Designing an antibody against a Vulcanimicrobiota protein

The target is a carboxypeptidase regulatory-like domain-containing protein from a Vulcanimicrobiota bacterium, possibly just one domain of it.

Target sequence: MKLWGLAILLLLGSLGANGGCSDPTHIGVQDYGSVTGRVIDAKTNRPINTATVSVGTTVTATTDTLGAFTLGNVPAGDQPVTVSAAGYVTQTVEAKVSKGQTTQMDYIKLTPSS

Starting antibody Fv, numbered sequentially along each chain: VH: QVQLQESGPGLVKPSETLSLTCTVSGGSISGRRYFWGWIRQPPGKGLEWIGSIDQYRLPEYNPSLKSRVTISVDTSKNQFSLKMNSMTAADTAVYYCARIRILSDSSSGPLLYSYIDYWGQGTLVTVSS VL: QSALTQPPSVSGAPGQRVAISCTGSSANIGGGYPVHWYQQLPRTAPKLLIYGNSNRPSGVPDRFSGSQSGTSASLVITGLQPEDEADYFCQSNYNSPFYSVFGTGTKVTVL

Predicted structure:
């Protein structure tokens, strides 16, 4: 979530007091973007197939044999991206999602759980 | 079979941006088995990998060039492109586009690797004032 | 920086055998990444010659062979022909399958 300066005067007061930032003029429409990336084993740098990548409970994808994923319909803003796979420690990495754009994340490195 | 053809300017002034396009014919750029890459060769010297991009539009860049390189895909034109900012005389080279195949060698375990199965003809880019 | 090392040149008479070494490290060839070879005839683009250490694509004569051991690889040309006079480059991966690294190149001269 980005906070705007005093030059955007209405937003400054709301953001400071509220703690949960949303555009108060936004009625019934959520802005969305996409997130792409690649999931690899932190030790070997090999791609992780069939890892689950999610934002919340409703936006989900799985990685392919090259560790690649695409999440569509991700709400705009700072979104926690959770990545899990069998035999690996689950990791959450923040993505900054902009309306109508695709955000490419750095490699998401998962550590083997044993 | 698959053919790759570079297009773009042959002469670039220092500090300007190089923009090259590779047109792919005889095959689709949207296939899952291939990456699409750029390699350069300064006159009389060896080959340097610049970067590549896959069907998910996930670029991979040579770390030494990453800050000034962008590789992109236009699937509607079956093309991919290279932009390189802040060109200097050291960037004078023949620039090749390439099709890169990624495979697994199951005999050594499930290690992925990549090689270039088709090269473009190359285009000389001279950086001169 | 992570270039694979090749001799700058090798030479042989027609009919002879020449070998080109390609030396890497544990981050590339020694990490299990196969070696690939490209032939670059004068004033032309490189062409795939050998992939996956030892596989010849269709159209490559069987006098070209490749092998790998430890952190090194070798391209061997038997029955050397005048048309084999070219630059030869090895290639592998560095730390991931998505990062390519090339050898320094070897000029083969046919005497």
């Amino acid at each position: 979530m980005k906070l705007w300066g005093l030059a955007i005067l209405l937003l400054l007061g709301s953001l400071g007091a509220n703690g949960g930032c949303s555009d108060p003029t936004h009625i019934g429409v959520q802005d969305y973007g996409s997130v792409t990336g690649r999931v690899i084993d932190a030790k070997t740098n090999r791609p992780i197939n069939t890892a689950t990548v999610s934002v919340g409970t409703t936006v989900t994808a799985t990685t392919d044999t090259l560790g690649a994923f695409t999440l569509g319909n991700v709400p705009a803003g700072d979104q926690p991206v959770t990545v899990s796979a069998a035999g690996y420690v689950t990791q959450t990495v923040e993505a900054k999602v902009s309306k109508g754009q695709t955000t490419q994340m750095d490699y998401i490195k998962l550590t083997p759980s044993s | 079979q698959v053919q790759l053809q570079e297009s773009g300017p042959g002469l670039v002034k220092p500090s300007e941006t190089l923009s090259l396009t590779c047109t792919v014919s005889g095959g689709s750029i949207s296939g899952r088995r291939y990456f699409w890459g750029w390699i350069r060769q300064p006159p009389g010297k060896g080959l340097e990998w610049i970067g590549s991009i896959d069907q998910y539009r996930l670029p991979e860049y040579n770390p030494s060039l990453k800050s000034r390189v962008t590789i992109s895909v236009d699937t509607s034109k079956n093309q991919f492109s290279l932009k390189m900012n802040s060109m200097t005389a050291a960037d004078t080279a023949v620039y090749y586009c390439a099709r890169i195949r990624i495979l697994s060698d199951s005999s050594s375990g499930p290690l992925l690797y990549s090689y270039i199965d088709y090269w473009g003809q190359g285009t000389l880019v001279t950086v001169s004032s | 920086q992570s270039a694979l090392t090749q001799p700058p040149s090798v030479s042989g008479a027609p009919g002879q055998r020449v070998a080109i070494s390609c030396t890497g490290s544990s981050a590339n060839i020694g990490g299990g990444y196969p070696v690939h070879w490209y032939q670059q005839l004068p004033r032309t683009a490189p062409k795939l010659l050998i992939y996956g250490n030892s596989n010849r694509p269709s159209g490559v004569p069987d006098r070209f062979s490749g092998s790998q051991s430890g952190t090194s690889a070798s391209l061997v040309i038997t029955g050397l022909q005048p048309e084999d006079e070219a630059d030869y480059f090895c290639q592998s991966n560095y730390n991931s399958p998505f990062y390519s690294v090339f050898g320094t190149g070897t000029k083969v001269t046919v005497l």

All structures and binding effects here are computed predictions, and none has been measured.

Problem: What do heavy-chain Y56R, L58I and P59S do to the starting design?

Solution: The variant is predicted to bind more tightly and becomes the current lead. In CDR-H2, R56 turns tyrosine's hydrogen bond with target D64 into a salt bridge and also hydrogen-bonds to target T70. I58 still covers target T36, G37 and R38, trading Q104 for A68. Where proline only rested against target Q104, S59 forms backbone and side-chain hydrogen bonds. Better polar pairing plausibly helps, though the mutations share the credit.

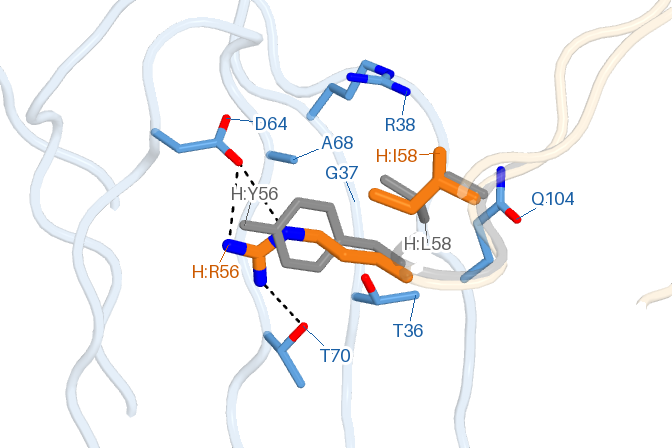
Heavy-chain L58I and Y56R near target T36, R38, D64, A68 and T70, with old side chains gray, new ones orange and target residues blue. These views use one predicted model apiece and draw its polar contacts as dashes; the text goes by what most predictions agree on, which may be fewer bonds.

Problem: How does isoleucine fare in heavy-chain L112I and light-chain F98I?

Solution: Predicted affinity is lower. In CDR-H3, I112 keeps target L66 but exchanges P47 for T65. In CDR-L3, I98 retains target R38 and loses L66, suggesting that it cannot span the surface the phenylalanine ring covers.

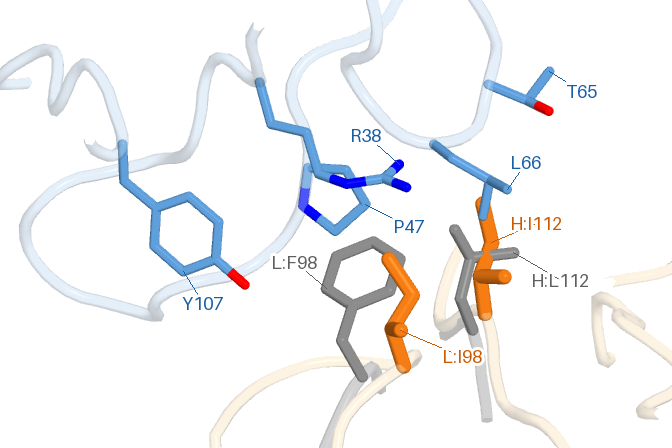
Heavy-chain L112I and light-chain F98I beside target R38, P47, T65 and L66.

Problem: What happens with heavy-chain F35V, S59F and E60M?

Solution: These mutations are expected to reduce affinity sharply, and no reliable binding arrangement emerges. In the lead, F35 of CDR-H1 lies against target R38 and L66, S59 bonds to target Q104, and E60 forms a salt bridge with target R38 and a hydrogen bond with Y107. Losing the ring, hydroxyl or charge could each matter.

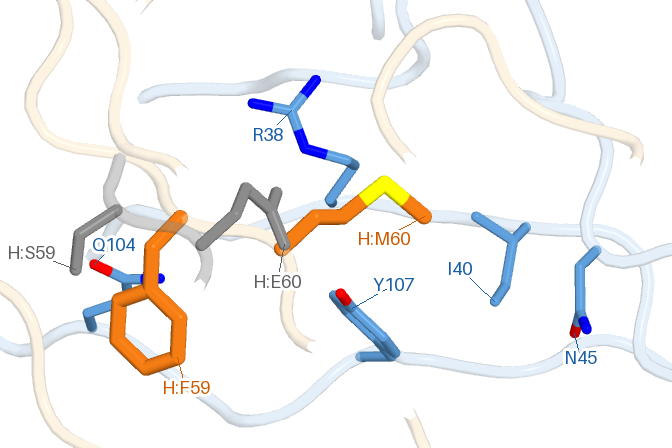
Heavy-chain E60M and S59F with target R38, Q104 and Y107.

Problem: How does the lead respond to heavy-chain D54Y and I58S?

Solution: It is predicted to bind far more weakly, with its placement uncertain. Tyrosine cannot reproduce the salt bridge from D54 to target R38, and serine offers little of the nonpolar surface that I58 lays across target T36 through R38.

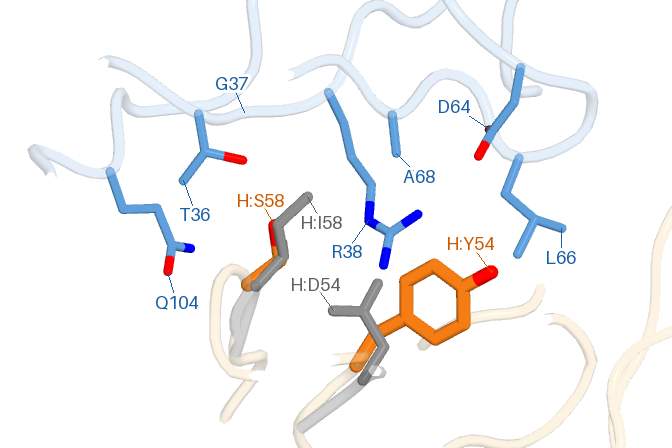
Heavy-chain I58S and D54Y, overlaid on the earlier design's pose, near target T36, G37, R38, L66 and A68.

Problem: What about heavy-chain I58T with light-chain F98Q?

Solution: The pair is predicted to be very harmful, leaving no trustworthy model of the complex. Threonine is branched like isoleucine but smaller and polar, while glutamine replaces the ring touching target R38 and L66. Both probably weaken the nonpolar packing around target R38.

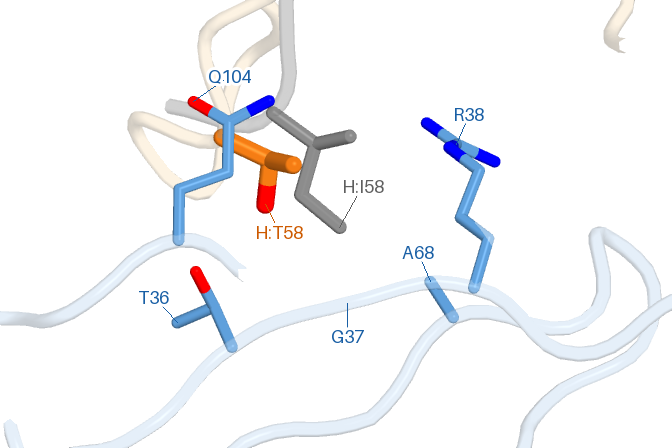
Heavy-chain I58T beside target T36, G37, R38 and A68.

Problem: What follows from heavy-chain D54P, I102Q and L112I?

Solution: Predicted affinity is much lower, and the binding geometry is unresolved. Proline removes the charge paired with target R38 and may distort CDR-H2. In the lead, I102 only grazes target L66, while L112 meets both P47 and L66. The mutations' separate costs are unknown.

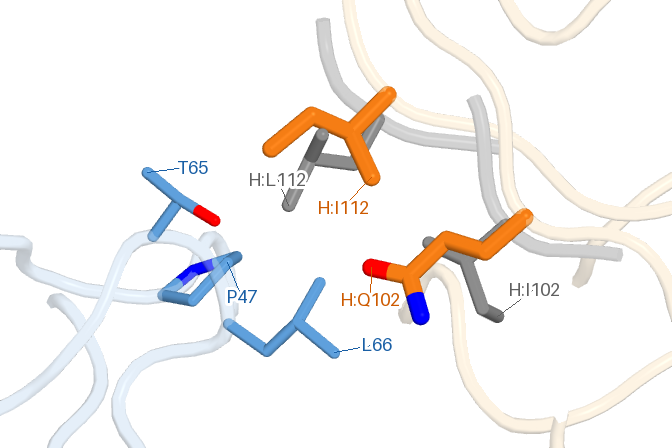
Heavy-chain L112I and I102Q, overlaid on the earlier design's pose, with target P47, T65 and L66.

Problem: What is the effect of heavy-chain R56Y and S108P with light-chain N95G?

Solution: The variant is predicted to bind more weakly. Y56 hydrogen-bonds to target D64 but lacks arginine's salt bridge and its bond to target T70, the likeliest cost. Heavy-chain position 108 has no stable contact either way. Light-chain G95 makes a backbone hydrogen bond to target N45, which asparagine only brushes in this lead.

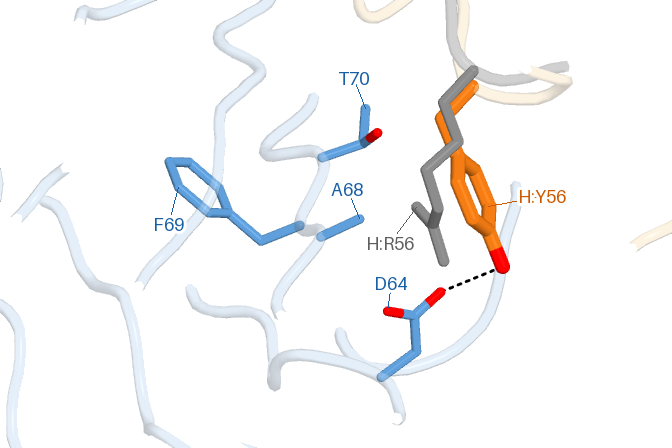
Heavy-chain R56Y facing target D64, A68 and T70.

Problem: What comes of heavy-chain L111I and light-chain S96T?

Solution: They are expected to enhance affinity greatly, and both carry forward into the current lead. I111 rests against target R46, as leucine did. T96 settles against target N45, which serine scarcely reached, perhaps through its extra methyl group. Heavy-chain R33 also gains a hydrogen bond to target T65. These modest changes do not fully explain so large a gain.

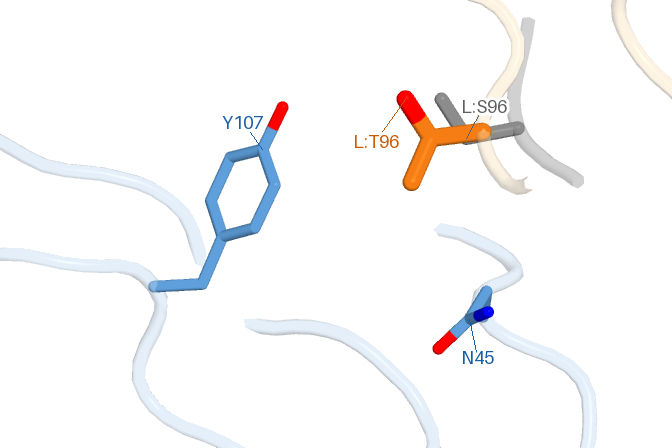
Light-chain S96T beside target N45 and Y107.

Problem: How do heavy-chain R33A and D54Y affect binding?

Solution: They are predicted to be harmful. A33 loses the hydrogen bond to target T65, and Y54 gives up the salt bridge with target R38 to lie against L66 and A68. Heavy-chain R56 loses its salt bridge with target D64 too, suggesting that the bulky ring disturbs its neighbors.

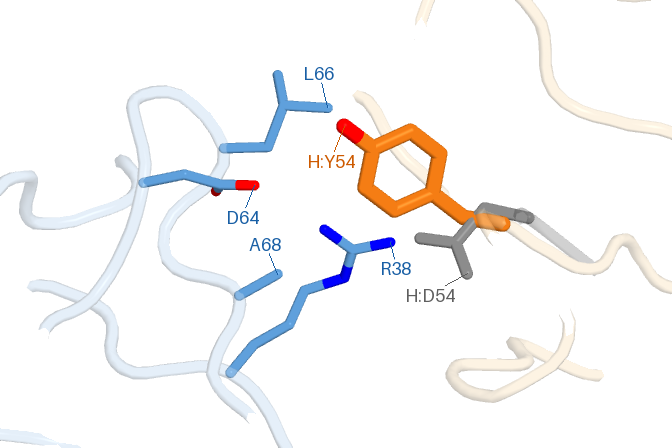
Heavy-chain D54Y among target R38, D64, L66 and A68.

Problem: Where do heavy-chain R57L and light-chain F98N take the design?

Solution: Predicted affinity is far lower, and the antibody cannot be placed with confidence. In the lead, R57 only skims target Q104, whereas F98 spans target R38, P47 and L66. Swapping that ring for a small polar amide is the more likely cause.

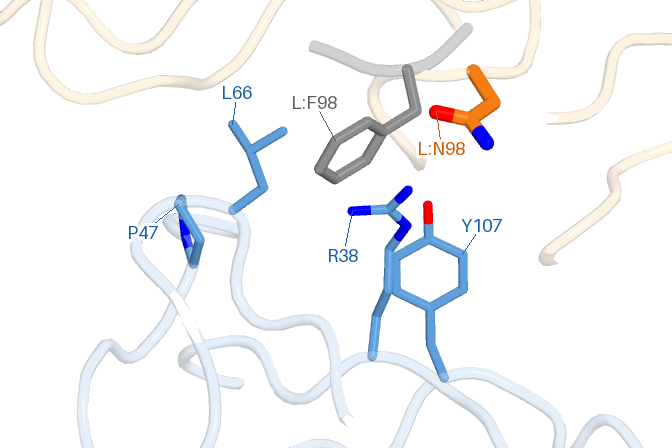
Light-chain F98N with target R38, P47 and L66.

Problem: And heavy-chain R57N with light-chain F98A?

Solution: This variant is predicted to bind much more weakly. N57 stays marginal at target Q104, while A98 loses target P47 and L66 and hardly reaches R38. Heavy-chain F35 and D54 also lose their hold on target R38, so the ring may help organize this whole cluster.

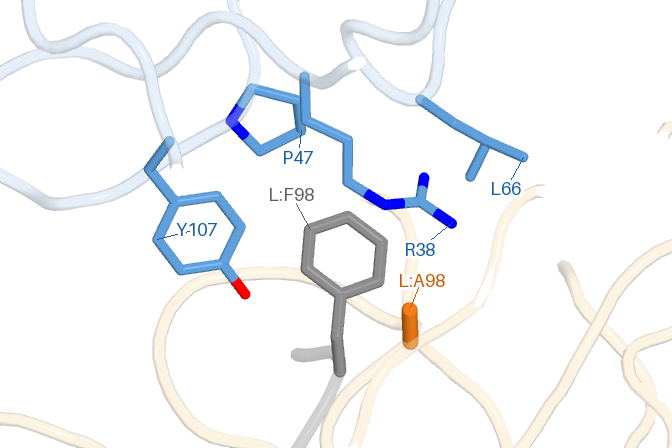
Light-chain F98A near target R38, P47 and L66.

Problem: What do heavy-chain I116F and light-chain Y99E change?

Solution: Predicted affinity is higher, making this the current lead. E99 hydrogen-bonds to target Y107, which tyrosine merely brushed, and a carboxylate is a good acceptor for that phenolic hydroxyl. Light-chain T96 also bonds to target Y107, and heavy-chain framework residue K66 gains a salt bridge with target D106, though heavy-chain R33 lets go of target T65. Heavy-chain position 116 has no lasting contact before or after, so any contribution is probably indirect.

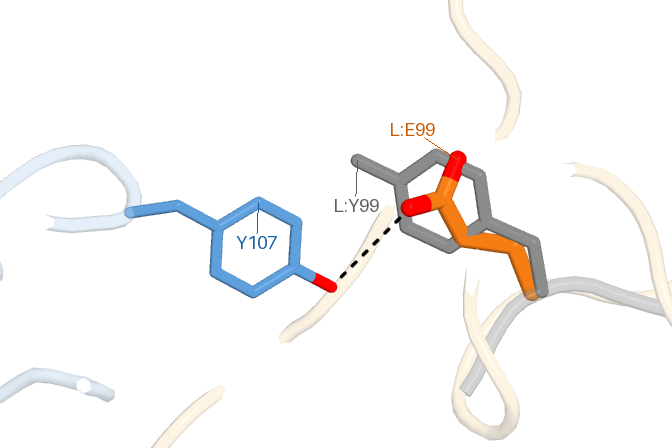
Light-chain Y99E next to target Y107.

Problem: How do heavy-chain I58V and S59E compare with the lead?

Solution: They are expected to reduce affinity substantially. The shorter V58 keeps target G37 and R38 but loses T36 and A68. E59 retains only the backbone hydrogen bond to target Q104, and neighboring E60 loses its bond to target Y107. Both positions seem sensitive to side-chain length.

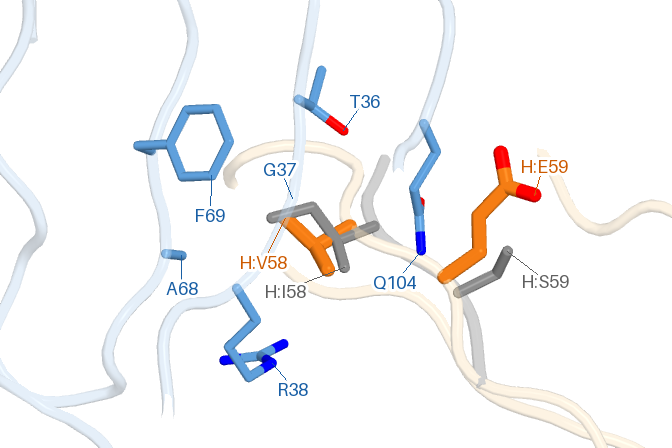
Heavy-chain I58V and S59E with target T36, G37, R38, A68 and Q104.

Problem: What if heavy-chain R56Y and I58L and light-chain T96S restore the starting residues?

Solution: The combination is predicted to be very harmful. Y56 again forfeits the salt bridge with target D64 and the bond to T70. S96 withdraws from target N45 and Y107, and light-chain E99 also loses its bond to Y107. L58 keeps isoleucine's contacts and adds target Q104, so the polar losses look like the better explanation.

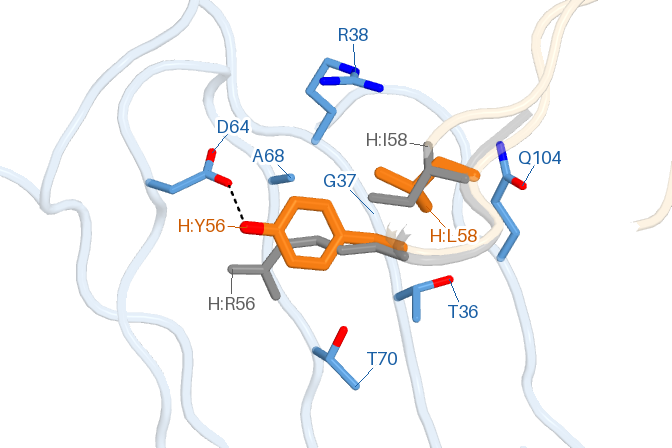
Heavy-chain I58L and R56Y near target T36, R38, D64, A68, T70 and Q104.

Problem: How does heavy-chain R56L with light-chain P97G perform?

Solution: It is predicted to bind more weakly. Leucine can neither pair with target D64 nor hydrogen-bond to T70. G97 loses proline's faint contact with target N45 and P47, and its flexibility may loosen CDR-L3, where T96 slips off target N45 and F98 off target P47 and Y107.

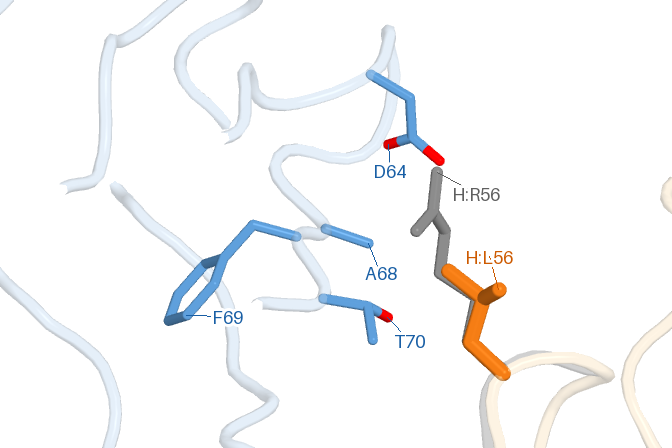
Heavy-chain R56L opposite target D64, A68 and T70.

Problem: What results from heavy-chain R57S and L112G?

Solution: Predicted affinity is lower. Position 57 still just skims target Q104, but glycine has no side chain to replace leucine against target P47 and L66, probably the main loss. The links from heavy-chain K66 to target D106 and light-chain E99 to target Y107 also disappear.

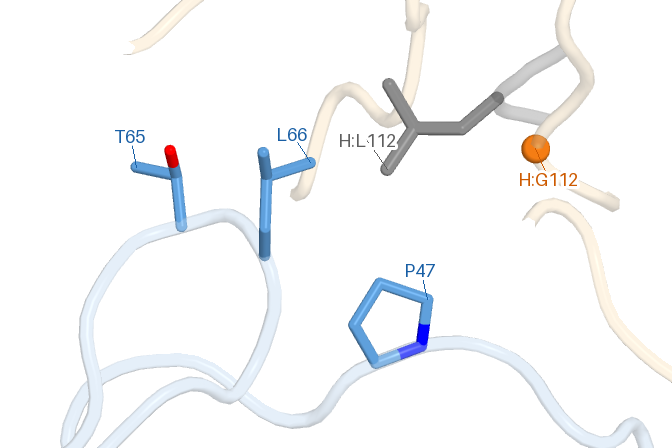
Heavy-chain L112G beside target P47, T65 and L66.

Problem: What do heavy-chain I58G and light-chain N95F do?

Solution: They are expected to reduce affinity severely. G58 abandons target T36, G37, R38 and A68, retaining only a glancing contact with Q104. F95 loses the backbone hydrogen bond to target N45, and its ring finds little in return.

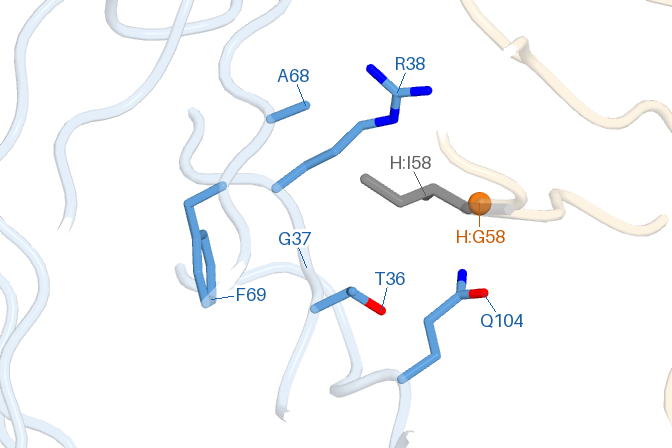
Heavy-chain I58G with target T36, G37, R38 and A68.

The best design overall carries heavy-chain Y56R, L58I, P59S, L111I and I116F, plus light-chain S96T and Y99E. It is predicted to bind far more tightly than the start, with a confidently modelled interface.

Final sequence: VH: QVQLQESGPGLVKPSETLSLTCTVSGGSISGRRYFWGWIRQPPGKGLEWIGSIDQRRISEYNPSLKSRVTISVDTSKNQFSLKMNSMTAADTAVYYCARIRILSDSSSGPILYSYFDYWGQGTLVTVSS VL: QSALTQPPSVSGAPGQRVAISCTGSSANIGGGYPVHWYQQLPRTAPKLLIYGNSNRPSGVPDRFSGSQSGTSASLVITGLQPEDEADYFCQSNYNTPFESVFGTGTKVTVL

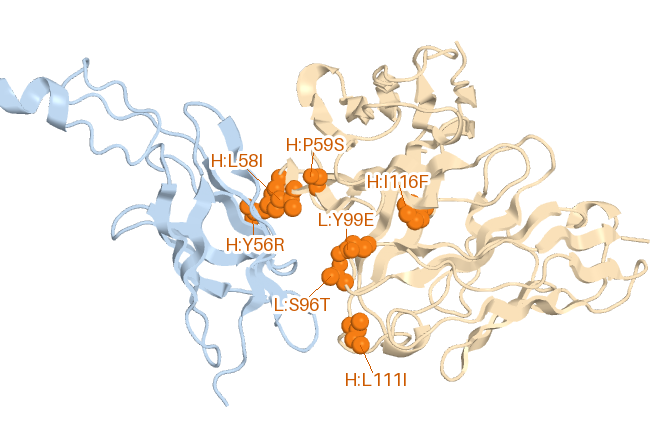
The whole final complex, with the target pale blue, the binder pale orange and side chains that differ from the start as orange spheres.

The predictions favor surrounding target R38 with both charge and packing: acidic residues at heavy-chain 54 and 60, aromatic rings at heavy-chain 35 and light-chain 98, and isoleucine at heavy-chain 58. Those rings, with heavy-chain I102 and L112, also cover target L66, while light-chain F98 and heavy-chain L112 reach target P47. Heavy-chain I111 lies against target R46.

Around this core, they favor matched polar partners: arginine at heavy-chain 56 for target D64 and T70, serine at heavy-chain 59 for target Q104, and threonine and glutamate at light-chain 96 and 99 for target N45 and Y107.

They disfavor smaller or polar replacements at heavy-chain 58 and light-chain 98, stripping the side chain from heavy-chain 112, and removing the charges at heavy-chain 54, 56 or 60. Because every variant combines mutations, these preferences are inferences, strongest where several variants agree.